Scientist: The target is a DUF2171 domain-containing protein, and the binder is a 78-residue minibinder.

Target sequence: MVDVSQIKEHAEVIGADGVHVGTVDHVDGDRIKLTKTDSPSTEDGQGQKHHYLPIGLIAEIEGDTVRLSATGQNAVDLFEEAG

Starting binder: SSSSDIEKLRRYFKNFITFMTKIAEKLRRKGPPKKAAAILRDIYEGFKQHFQNKISDGVAEEFDAKVAEIEEVIKSVE

Where on the target does it sit?

Colleague: On a largely nonpolar surface that includes target M1, V2, P54, G56, L57, A59 and L78, alongside the polar E60, R67, S69, T71 and N74. The binder's first and second helices lie against it. All structures and binding effects here are computed predictions, not measurements.

Scientist: How would binding shift if the binder took on I to T at position 43?

Colleague: It would probably strengthen, so this becomes the running best. On the second helix, I43 rests against target L57, whereas T43 meets A70, and binder F19 gains target L78. The smaller side chain may let the helices settle differently.

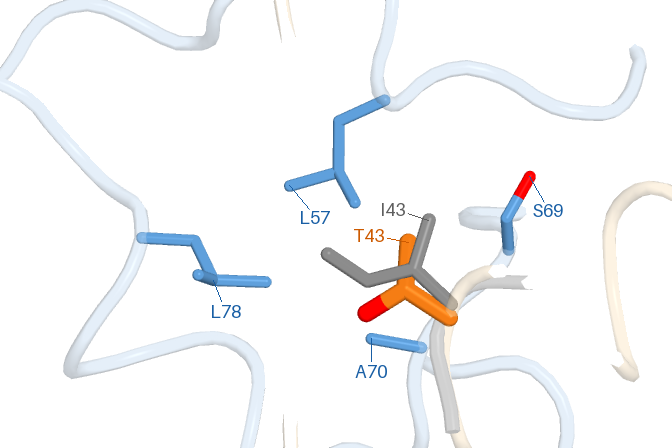
I to T at binder position 43 near target L57, S69, A70 and L78, with the old side chain gray, the new one orange and target residues blue. The close-ups each come from a single predicted structure, whose polar contacts are dashed; the text counts only contacts that most of the models share.

Scientist: Does Y to L at position 12 weaken the interaction?

Colleague: Yes, it is predicted to, so Y12 stays. This first-helix tyrosine lies against target M1, V2, I58 and A59 and hydrogen-bonds to the backbone of I58 and A59. Leucine only grazes the site, and its shorter reach and missing hydroxyl probably explain the loss.

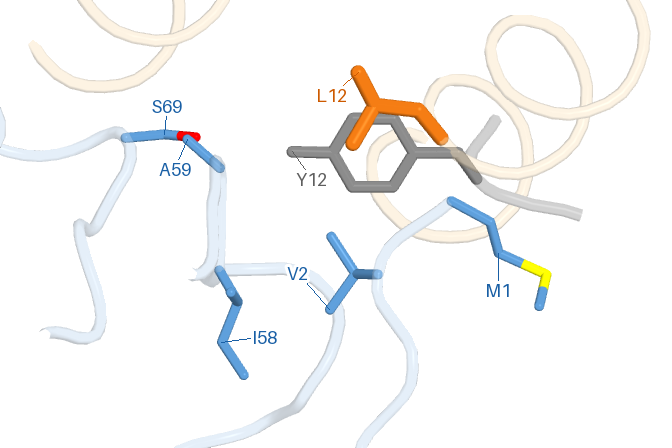
Y to L at binder position 12, with target M1, V2, I58 and A59.

Scientist: How would H to I at position 50 change engagement with the target?

Colleague: It likely weakens engagement, and is dropped. On the second helix, H50 touches target A59 and E60, while isoleucine keeps only A59. A polar ring may suit that acidic neighbor better in this design.

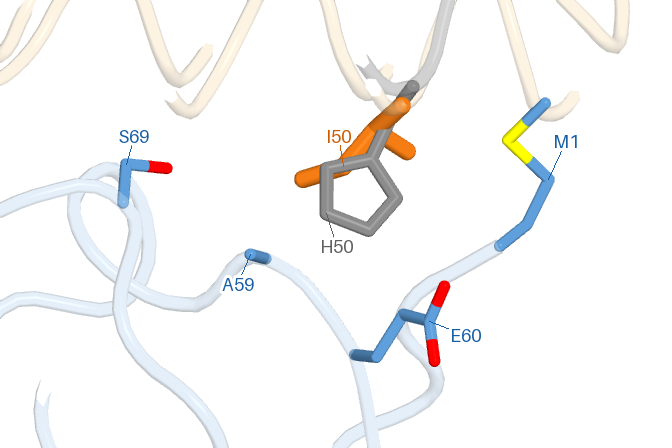
H to I at binder position 50, with target A59 and E60.

Scientist: What happens to binding with K to L at position 8?

Colleague: It likely falls sharply, so the swap is not kept. K8, on the first helix, brushes target M1. Leucine makes no lasting contact, and binder D42 stops resting against target T71. These small changes hardly explain so large a drop.

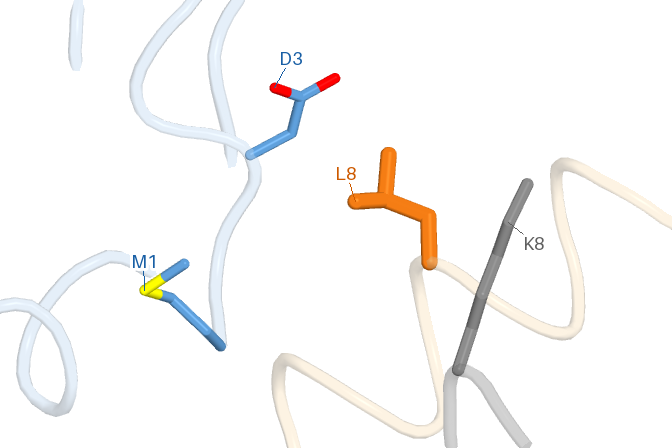
K to L at binder position 8, with target M1 and D3.

Scientist: Relative to the running best, would F to Y at position 16 be expected to raise or lower binding?

Colleague: It is predicted to lower it greatly, so F16 stays. This first-helix ring just skims target G56. With tyrosine, the binder cannot be placed reliably, so there are no trustworthy contacts to explain the result.

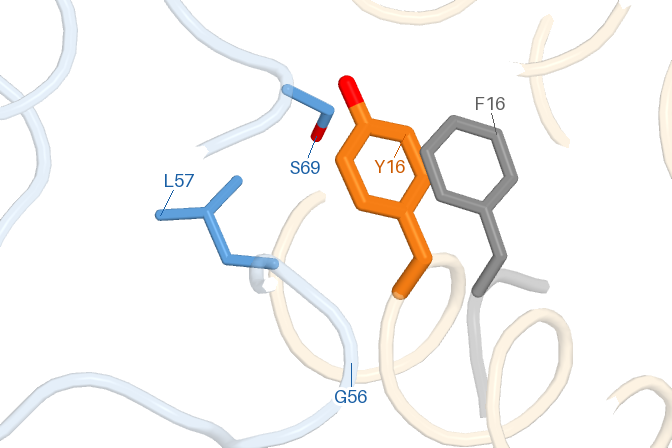
F to Y at binder position 16, with target G56, L57 and S69.

Scientist: Before I put L to W at position 27 on the order sheet, does it hurt binding?

Colleague: No, it is predicted to help, and carries forward. L27, on the first helix, hardly reaches target L78, while tryptophan sits against it. Covering that nonpolar side chain may outweigh binder D42 losing its hydrogen bonds and other contact with target T71. Binder R11 also picks up target M1.

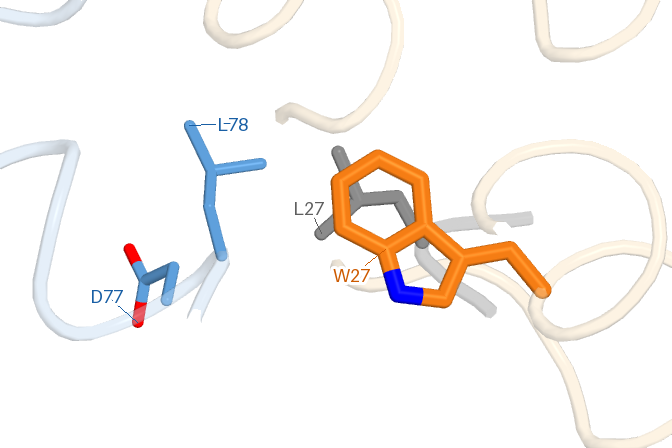
L to W at binder position 27, with target D77 and L78.

Scientist: How would binding shift with Y to Q at position 12, N to R at 15, I to A at 23 and F to V at 51?

Colleague: It would probably strengthen, and all four are kept. Q12 trades tyrosine's contact with target V2 for a hydrogen bond to the A59 backbone. R15 keeps asparagine's contact with target I55 and adds a hydrogen bond to the V2 backbone. Further along that helix, A23 gives up target L78, while position 51, on the second helix, has no steady contact either way. Long polar side chains may suit the exposed backbone, but this round isolates no single swap.

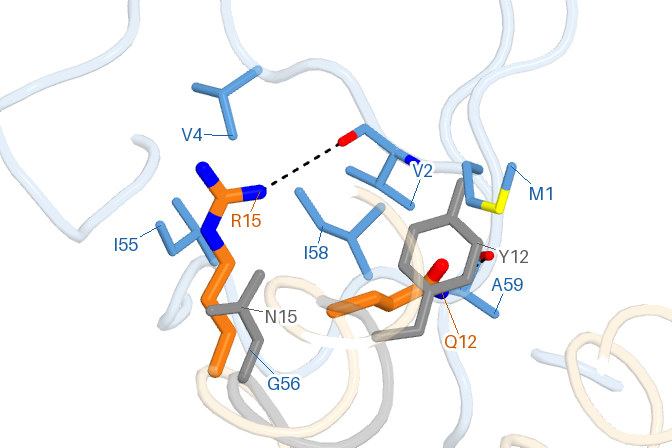
Y to Q at binder position 12 and N to R at 15, with target V2, I55 and A59.

Scientist: In this design, does K to L at position 8 weaken the interaction?

Colleague: No, the modelled interaction tightens, and L8 joins the running best. Both lysine and leucine now lie against target M1. Leucine may suit methionine once its surroundings allow them to meet, which they do not steadily do in the earlier round with this swap.

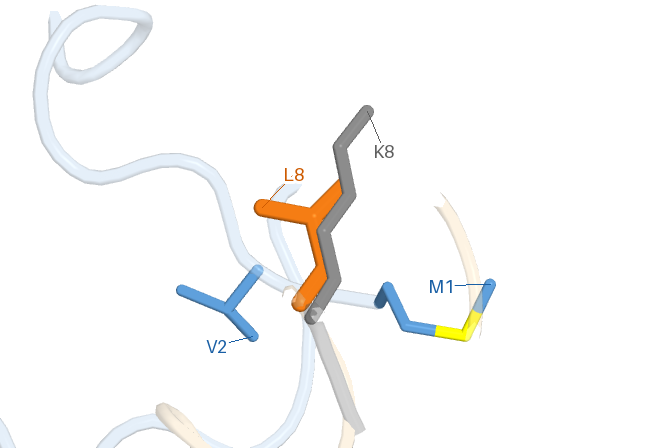
K to L at binder position 8, with target M1 and V2.

Scientist: How would I to L at position 39 change engagement?

Colleague: It is expected to weaken engagement, so I39 stays. From the second helix, isoleucine touches target N74, D77 and L78, but leucine misses L78, suggesting that the branching matters. Binder K22 also loses its salt bridge to target D30, and binder H50 its snug fit against target E60.

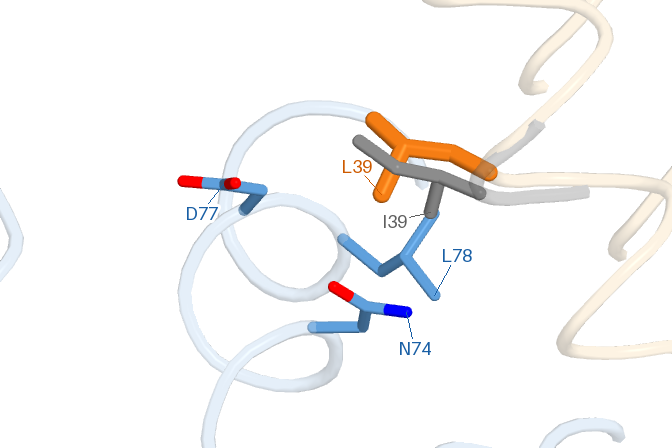
I to L at binder position 39, with target N74, D77 and L78.

Scientist: What happens to binding with H to I at position 50 plus N to P at 53?

Colleague: It likely stays put, and neither is kept. Isoleucine loses histidine's hydrogen bond to target E60 but still touches A59 and E60, and adds R67. Position 53 stays off the target before and after. New contacts elsewhere, including a salt bridge from binder K54 to target E60, may compensate.

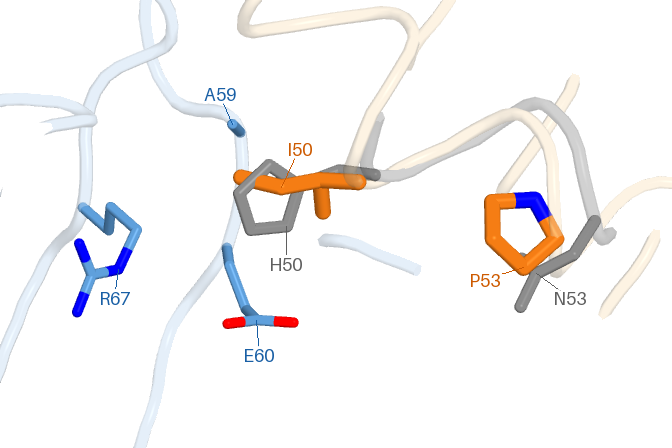
H to I at binder position 50 and N to P at 53, with target A59, E60 and R67.

Scientist: Would K to W at position 54 be expected to raise or lower binding, compared with the running best?

Colleague: It is predicted to lower it, so the swap is set aside. Both side chains reach from the second helix to target M1. Despite some gains elsewhere, binder K22 loses its salt bridge to target D30, so the bulky ring may shift the binder unhelpfully.

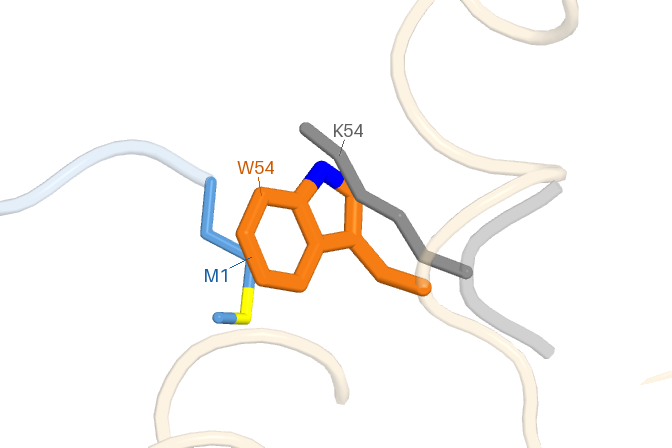
K to W at binder position 54, with target M1.

Scientist: Before I order H to I at position 50 alone in this design, does it hurt binding?

Colleague: No, it is predicted to be essentially neutral, and H50 stays. Isoleucine keeps target A59 and E60, though without the hydrogen bond. Across the rounds at this position, staying in touch with E60 seems to matter more than bonding to it.

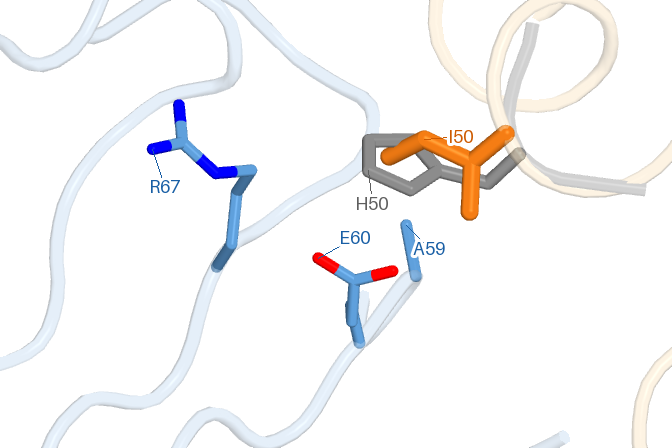
H to I at binder position 50, with target A59, E60 and R67.

Scientist: How would binding shift with L to V at position 9, Q to E at 12, R to L at 15 and F to L at 47?

Colleague: It would likely weaken a great deal, and none is kept. V9 loses target M1, as does binder D5. E12 exchanges the hydrogen bond to target A59's backbone for one to V2's. L15 only skims target I55, which arginine rests against, and position 47 grazes target S69 either way. The first helix seems to loosen, but no one swap can be blamed.

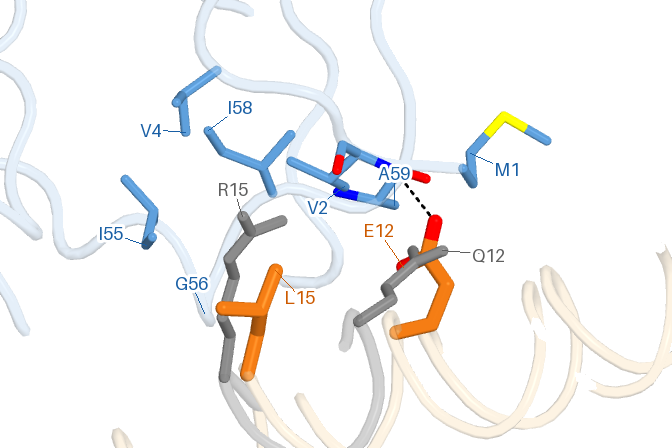
Q to E at binder position 12 and R to L at 15, with target M1, V2, I55 and A59.

Scientist: Does F to Y at position 16 weaken the interaction in the current design?

Colleague: No, the predicted interaction is essentially unaffected, and F16 stays. Both rings lightly brush target G56 and S69, so the hydroxyl appears to add little. The contacts do not explain why this differs from the earlier round.

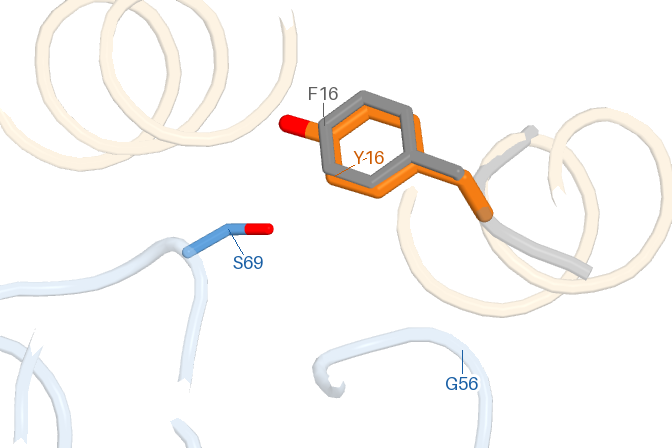
F to Y at binder position 16, with target G56 and S69.

Scientist: How would G to N at position 46 with K to D at 54 change engagement?

Colleague: The pair probably strengthens it, and both carry forward. On the second helix, G46 scarcely meets target S69, whereas N46 nestles against A16 and S69 and hydrogen-bonds to the S69 backbone. D54 keeps lysine's contact with target M1 and adds a hydrogen bond to its backbone. Binder L8 and Q12 gain contacts nearby, while F19 and I39 lose some elsewhere. Either swap, or both, could be responsible.

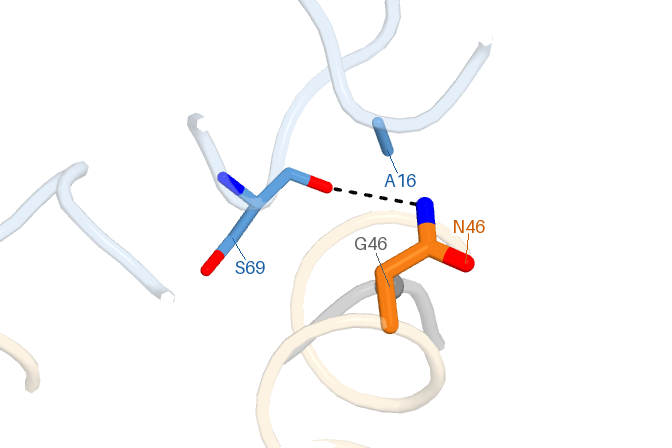
G to N at binder position 46, with target A16 and S69.

Scientist: Before D to Q at position 54 goes on the order sheet, does it hurt binding?

Colleague: Yes, predicted binding suffers, so D54 stays. Both residues touch target M1 and hydrogen-bond to its backbone. Elsewhere, some contacts return, but binder Q12 loses target M1, and binder F19 and W27 lose target F79. A short acidic side chain may fit the target's amino terminus better than a longer or bulkier one.

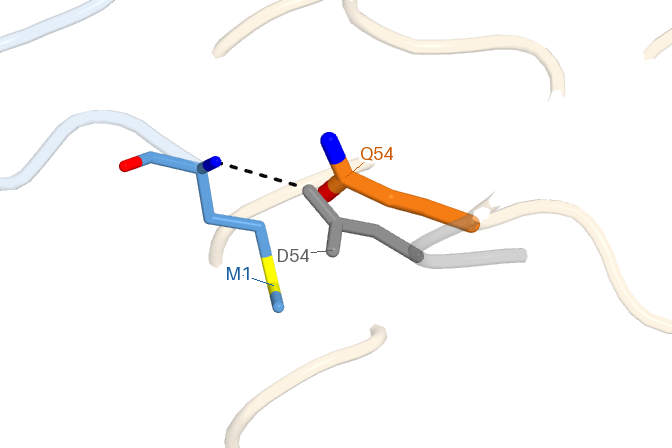
D to Q at binder position 54, with target M1.

Scientist: Which design is best overall?

Colleague: The one carrying L8, Q12, R15, A23, W27, T43, N46, V51 and D54. It is predicted to bind far better than the start, with a confidently modelled interface.

Its sequence: SSSSDIELLRRQFKRFITFMTKAAEKWRRKGPPKKAAAILRDTYENFKQHVQNDISDGVAEEFDAKVAEIEEVIKSVE

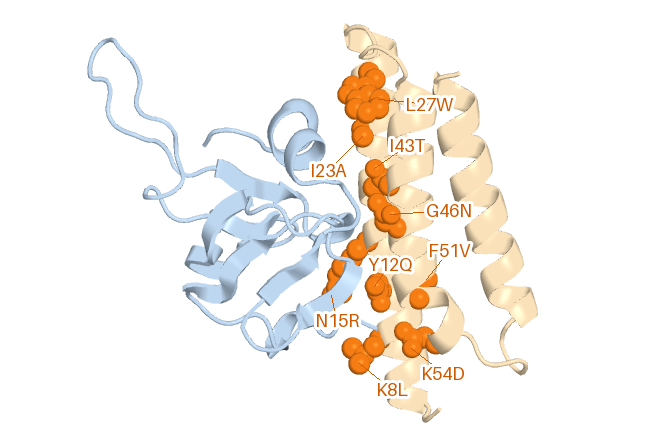
The final complex, with the target pale blue, the binder pale orange and side chains that differ from the start as orange spheres.

Scientist: So what does this target want from a binder?

Colleague: The predictions favor nonpolar cover for its greasy patches: binder F19 over target P54, G56, L57 and F79, and the large W27 and branched I39 against target L78 and F79. Binder L8 suits target M1, provided its surroundings bring the two together.

They also favor polar side chains that reach the target's backbone, with binder Q12 bonding to target V2 and A59, N46 to S69, and D54 to M1. Around these, the binder's small T43 fits by target S69 and A70, its long R15 lies along V4 and I55, its K22 pairs with D30, and its H50 meets E60. Support for Q12, R15 and N46 comes only from combined swaps.

On the binder, the predictions argue against leucine at 12 or 39, and tryptophan or glutamine at 54. Tyrosine at 16 and isoleucine at 50 are neutral at best, and can be costly depending on the rest of the design.